# Shaping a minibinder against an FAD/NAD(P)-binding protein

The target is an FAD/NAD(P)-binding domain-containing protein from Streptosporangiaceae, possibly just one domain of it. The binding site is a patch of strands and loops, mixing hydrophobic and charged side chains.

Target sequence: MQHFDVAIIGGGPAGLTAAMALSRSLRRVVVLDSVRPPRNVFAKEVHGIVGLDGVSPGEYRRRAWDDLKKYGMAELHEVTGTDVTPGPEDGFTVTAEDSRPMWARRVLLTAGMVDVHPEIEGFGECWGKTVIHCPLCLGWENRDRTWGVVTGDPEFAATAAAGFSAWSDDVIVLTDGATPAGEWGGAAVVEGKIRRLHHIGGDLRAVELADGTVIDRQTLLWQLDQRPVPLIAHLAEHRGLAMDEDGYVEVDGSFRTSVPGVYAAGDLVTEAQAAVESAAGGSGAAFQIIADTGRPSGPSPVGYPSAAQP

Starting binder, 70 residues: KARVYFKGKKLAGVPVSKDPLDLLAEVVRYIKENEKEKDSTSDEEVEYDGKTLKIRVTVKNNIVTVKLLD

In silico complex, binder last:
């Protein structure tokens, strides 16, 4: 059984950044990255990571692996993790599809969340371009357009309409079938279930409601329902991994989960799901693992260049 | 490229579509660019490649919506 200091479940910004921090701390790391497409496969560019702004998600991941290779401390296994169970010496047995079990002293969960796409025509074409989840990620690209904020929560709607005025002077709320109750803070609200998005090549032109009403919008801010990947759902159901009331993995202020020795970071633990935020979480979790474990189990000497002598 | 007229004015840049609701997006945009200042509901007509479509235009709180009528 192969042994690691840390097994990282997920190869996105949080997982890759954690792998970097751990590798530079002489920890042996395995990253399990599913063969399934990453969450942002529909996005054309990654924004907000200084030095890499505008690179494709694939280019970001490729550059990250090139960086990690120079330290010789990290392995990438392109497999889908299936379980994390208690192992010897207060470590863990990590299993994956079509892979032998491995042991890790600590586990970091960075698998992210799966967005539940509404089954409406035009959504897939617009998602990650003019239908966005985060104004910090794609607000610049959608500036000076007409925006719709899709929400049934009047407090979020009121805050969003005021807060997004930097990007758009024409922001309305679309309730997507929810019936507004109470005050919406003066936000302009349109009721009705969204049936179809009208677009040209993913460039949103209008929203069609179920009753046939058409409203011109050029951008939608749409925080979709999210669910964890099957491994996380399994750990929540069978392994004592606590989820918070919003469906994210519950962590303390130091990225520790309800399972001692298991940490979580990135999109899995927060609504704040910009790539740079996820990367920062991964780094923070790595530093906490280092603090909690102290001495590494030792690096492999094979293929690891010495800093002392050529 | 569809020939679309609303109140006698040709709407530019309207793509040909099998779904008449696609052209209504351009009608909404035209109405917004020539804004009505007052909340209103009116029934109007759109000429689309020789066909007449009946629509309902609603302006409420500076939001313009359009609905295709039978």

The binder's first helix lies across the site, while its fourth strand pairs with the target's backbone at Val214. All structures and binding effects here are computed estimates that no experiment has checked. Each design makes one swap in the current lead, the best design so far.

## 1. Lys32 to Arg

Does swapping Lys32 to Arg match, exceed or fall short of the starting binder's predicted binding? It far exceeds it, and this design becomes the current lead.

Both side chains reach from the first helix to form salt bridges with the target's Asp170 and Asp216, near its Arg217. Arginine's broad guanidinium group may span the acids better. The binder's Arg29 also settles against target Asp216, and its Ile63 against Ile215.

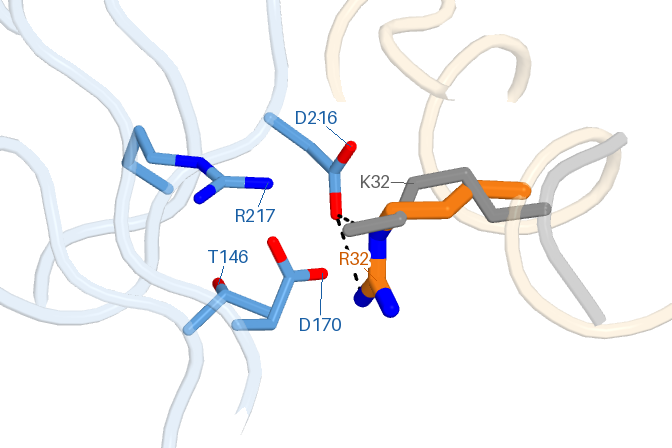
Lys32 (old side chain, gray) to Arg (new, orange), with the target's Thr146, Asp170, Asp216 and Arg217 in blue. Each close-up shows one of several predicted models, with close polar atoms joined by dashes; a bond that most other predictions lack is treated as absent in the text.

## 2. Val66 to Ala

Which way does predicted affinity move with Val66 to Ala? Upward, so Ala66 joins Arg32 in the current lead.

This fourth-strand position keeps its backbone hydrogen bond to the target's Val214. The binder's Lys67 gains a salt bridge to target Asp211, while its Asp22 loses one to Arg196. Perhaps the smaller side chain lets the strand sit differently, but the contacts leave the cause open.

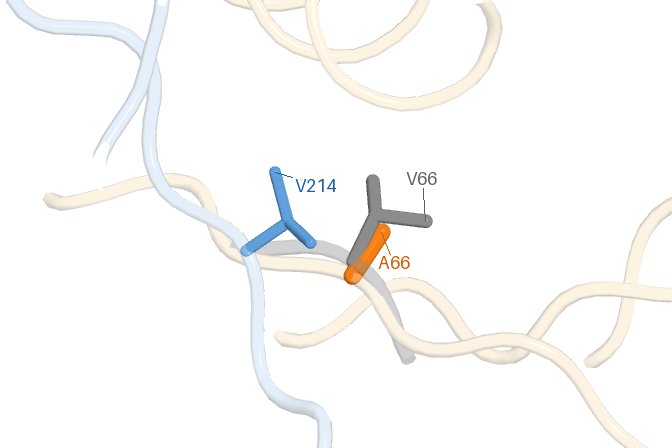
Val66 to Ala, with the target's Val214.

## 3. Leu21 to Tyr

Is Leu21 to Tyr tolerated without loss of affinity? No, predicted affinity falls, and leucine stays.

From the first helix, leucine rests against the target's His198 and Glu208. Tyrosine keeps those neighbors and reaches Gly212 and Val214 too. Touching more evidently need not mean fitting better, and the ring may be too bulky here.

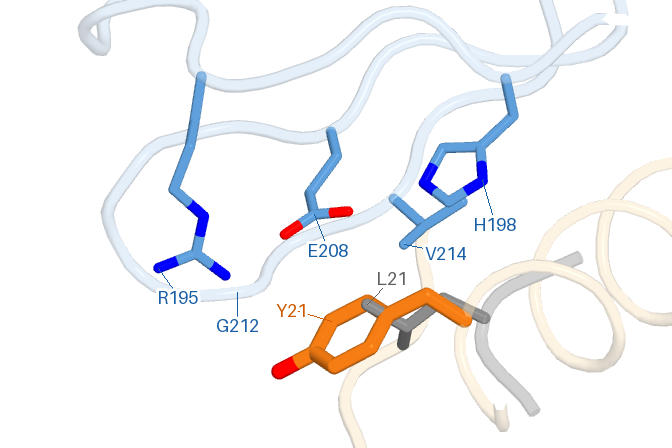
Leu21 to Tyr, with the target's Arg195, His198, Glu208, Gly212 and Val214.

## 4. Arg29 to Thr

So if we swap Arg29 to Thr, does binding go down? Yes, it is predicted to drop, and we keep arginine.

This helix arginine sits near the target's Arg205, so removing its charge might seem helpful. But threonine, now touching Arg205, gives up contact with Asp216, and the binder's Arg32 loses its salt bridge to Asp170. New contacts, including a backbone hydrogen bond from binder Val64 to target Asp216, apparently cannot compensate.

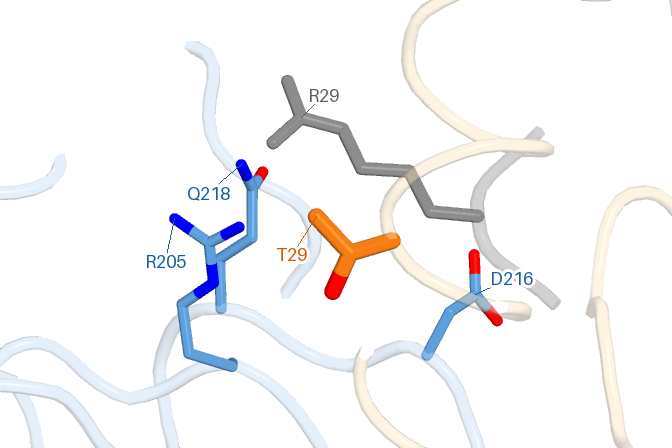
Arg29 to Thr, with the target's Arg205, Asp216 and Gln218.

## 5. Asp22 to Glu

Any binding penalty from Asp22 to Glu? Yes, the models predict one, so the current lead stands.

Aspartate, on the first helix, hydrogen-bonds to the target's His198. Glutamate carries the same charge but merely leans on the histidine. Its extra methylene probably pushes the carboxylate out of position.

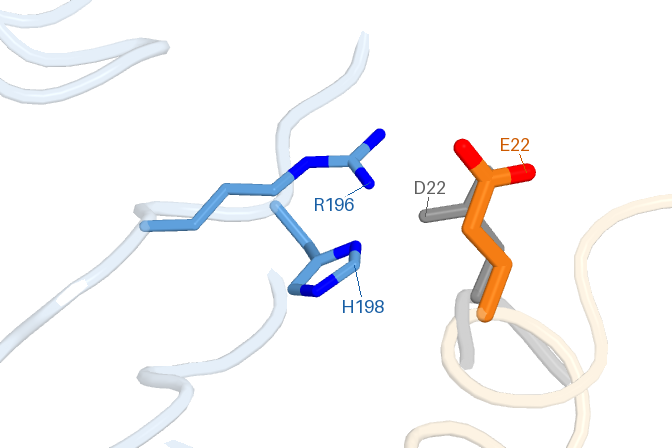
Asp22 to Glu, with the target's Arg196 and His198.

## 6. Leu23 to Ile

Does Leu23 to Ile retain, exceed or fall short of the current lead's predicted binding? It roughly retains it, and the swap is not adopted.

Neither side chain at this helix position makes lasting contact with the target, which likely explains why exchanging similar hydrophobic residues matters so little.

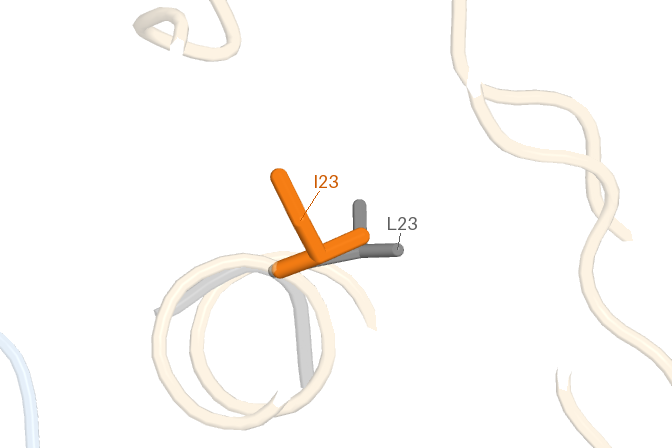
Leu23 to Ile, with no target residue near enough to show.

## 7. Arg32 to Tyr

Where does computed affinity go with Arg32 to Tyr? Steeply downward, and arginine remains.

Tyrosine lies against the target's Thr146 and Asp170 and hydrogen-bonds to the latter, but the salt bridges to Asp170 and Asp216 vanish. A neutral hydroxyl seems a poor substitute for positive charge beside these acids.

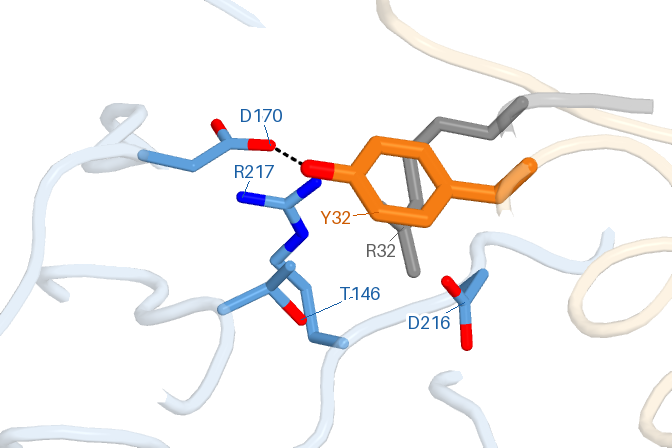
Arg32 to Tyr, with the target's Thr146, Asp170, Asp216 and Arg217.

## 8. Leu24 to Met

Can the binder take Leu24 to Met without losing affinity? Yes, predicted affinity is about unchanged, though without a gain we keep leucine.

Both side chains extend from the helix onto the target's Val214. Methionine is flexible and similar in size, so it plausibly supplies the same hydrophobic cover.

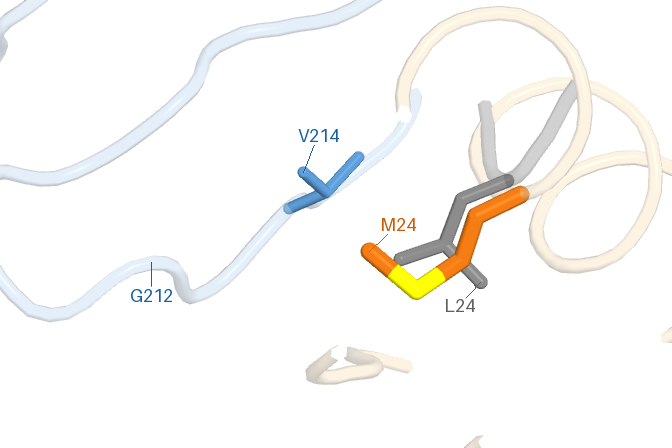
Leu24 to Met, with the target's Gly212 and Val214.

## 9. Leu24 to Phe

And if we swap Leu24 to Phe, does binding go down? Yes, it drops sharply in the prediction, so leucine stays.

Phenylalanine still meets the target's Val214, but the salt bridge from binder Lys67 to target Asp211 disappears. Since methionine is accepted, the likely trouble is a wide, rigid ring disturbing how the helix and strand sit on the site.

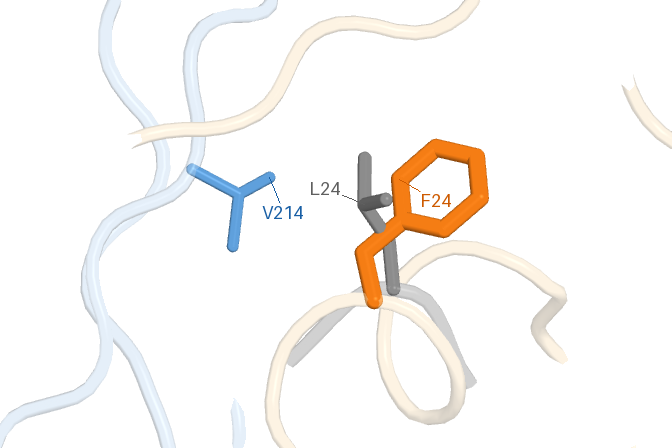
Leu24 to Phe, with the target's Val214.

## 10. Arg29 to Ile

Is there a binding cost to Arg29 to Ile? Yes, a large predicted one, and the swap is dropped.

Like threonine, isoleucine touches the target's Arg205 instead of Asp216, and the binder's Arg32 again lets go of Asp170. The shared pattern suggests that Arg29 helps hold its neighbor against the acidic patch in a way these shorter, branched residues cannot.

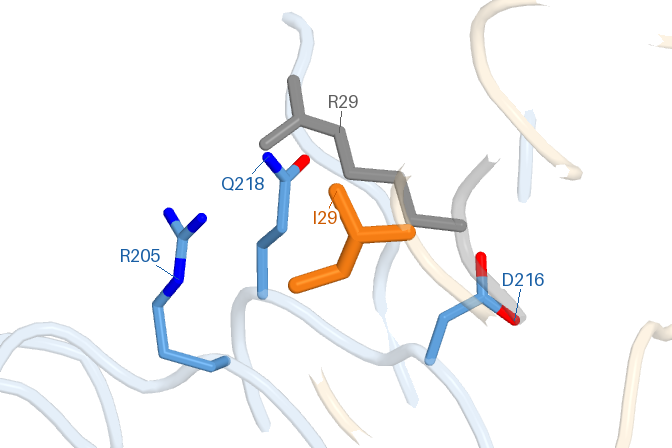
Arg29 to Ile, with the target's Arg205, Asp216 and Gln218.

## 11. Asp19 to Trp

Does Asp19 to Trp equal, beat or trail the current lead in modelled binding? It trails far behind, so aspartate is kept.

From the loop before the helix, aspartate forms a salt bridge with the target's Arg196. Tryptophan finds no stable partner, and the binder's Pro15 leaves target Ile200. Losing the charge pair may loosen this whole loop.

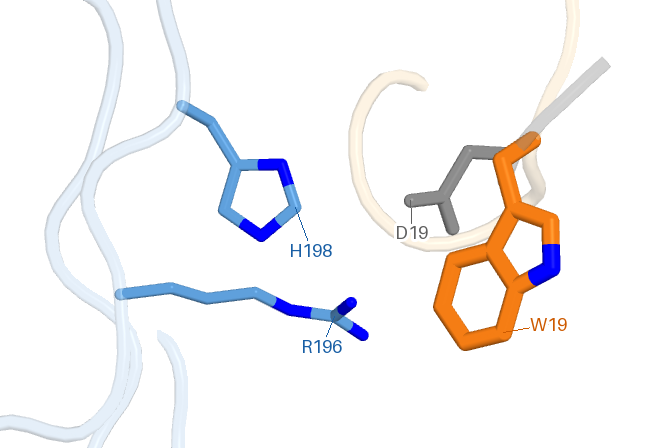
Asp19 to Trp, with the target's Arg196 and His198.

## 12. Arg32 to Val

In which direction does Arg32 to Val move expected affinity? Far downward, leaving the current lead unchanged.

Valine still touches the target's Asp216, but it is short and uncharged, and cannot form salt bridges there or with Asp170. Simple contact appears insufficient.

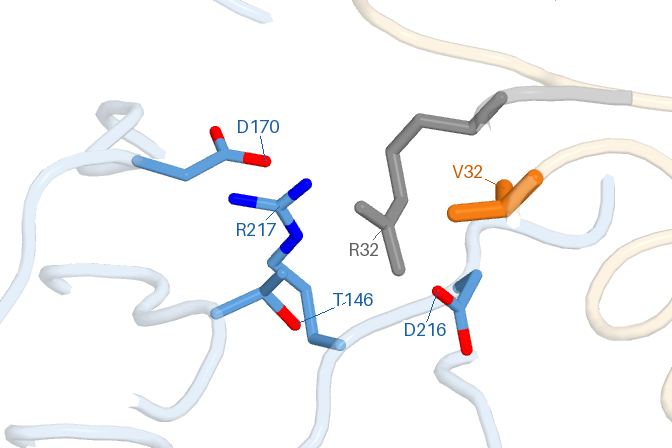
Arg32 to Val, with the target's Thr146, Asp170, Asp216 and Arg217.

## 13. Val28 to His

Is Val28 to His tolerated? No, predicted binding is much poorer, and valine stays.

Valine nestles from the helix against the target's Ile215 and Asp216. With histidine, the modelling finds no reliable bound arrangement, so we cannot describe its contacts. A larger, polar ring may simply not fit.

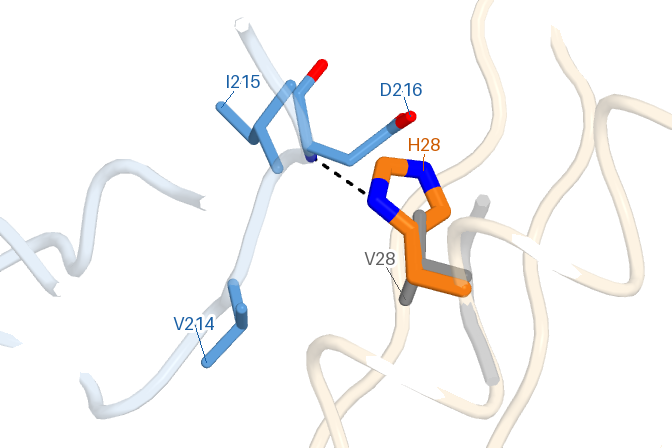
Val28 to His, with the target's Val214, Ile215 and Asp216.

## 14. Arg32 to Phe

If we introduce Arg32 to Phe, does binding fall? Yes, the predicted fall is large, and arginine is retained.

The ring rests on the target's Thr146 and Asp216 without any salt bridge. The binder's Asp22 regains its pairing with target Arg196, as it does with Tyr32, apparently without making up the loss. Together with tyrosine and valine, this points to charge as the missing ingredient.

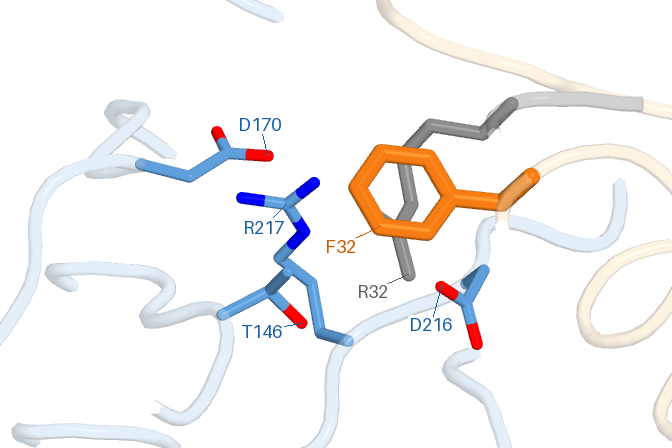
Arg32 to Phe, with the target's Thr146, Asp170, Asp216 and Arg217.

## What this target wants

The best design comes from the second trial and carries Lys32 to Arg and Val66 to Ala. It is predicted to bind far better than the start, with a confidently modelled interface.

Final sequence: KARVYFKGKKLAGVPVSKDPLDLLAEVVRYIRENEKEKDSTSDEEVEYDGKTLKIRVTVKNNIVTAKLLD

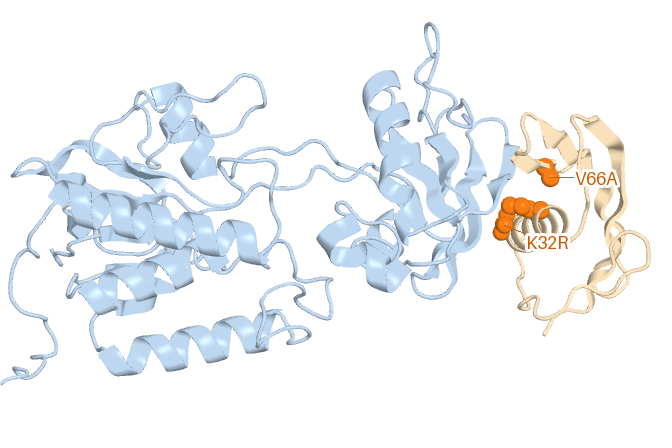
The final complex, with the target pale blue, the binder pale orange and the changed side chains, Arg32 and Ala66, as orange spheres.

The predictions favor arginine at binder position 32, facing the target's Asp170 and Asp216, with Arg29 alongside. They also favor Asp19 opposite target Arg196 and the short Asp22 opposite His198.

The preferred hydrophobic residues are modest in size: leucine at 21, leucine or methionine at 24, and valine at 28. Alanine is favored over valine at 66, where the backbone pairs with target Val214. The binder's Pro15, Glu26, Ile63, Thr65 and Lys67 also contact the target, but their preferences are untested.

The predictions argue against removing the charges at 19, 29 and 32, lengthening the acid at 22, or placing rings at 21, 24 and 28.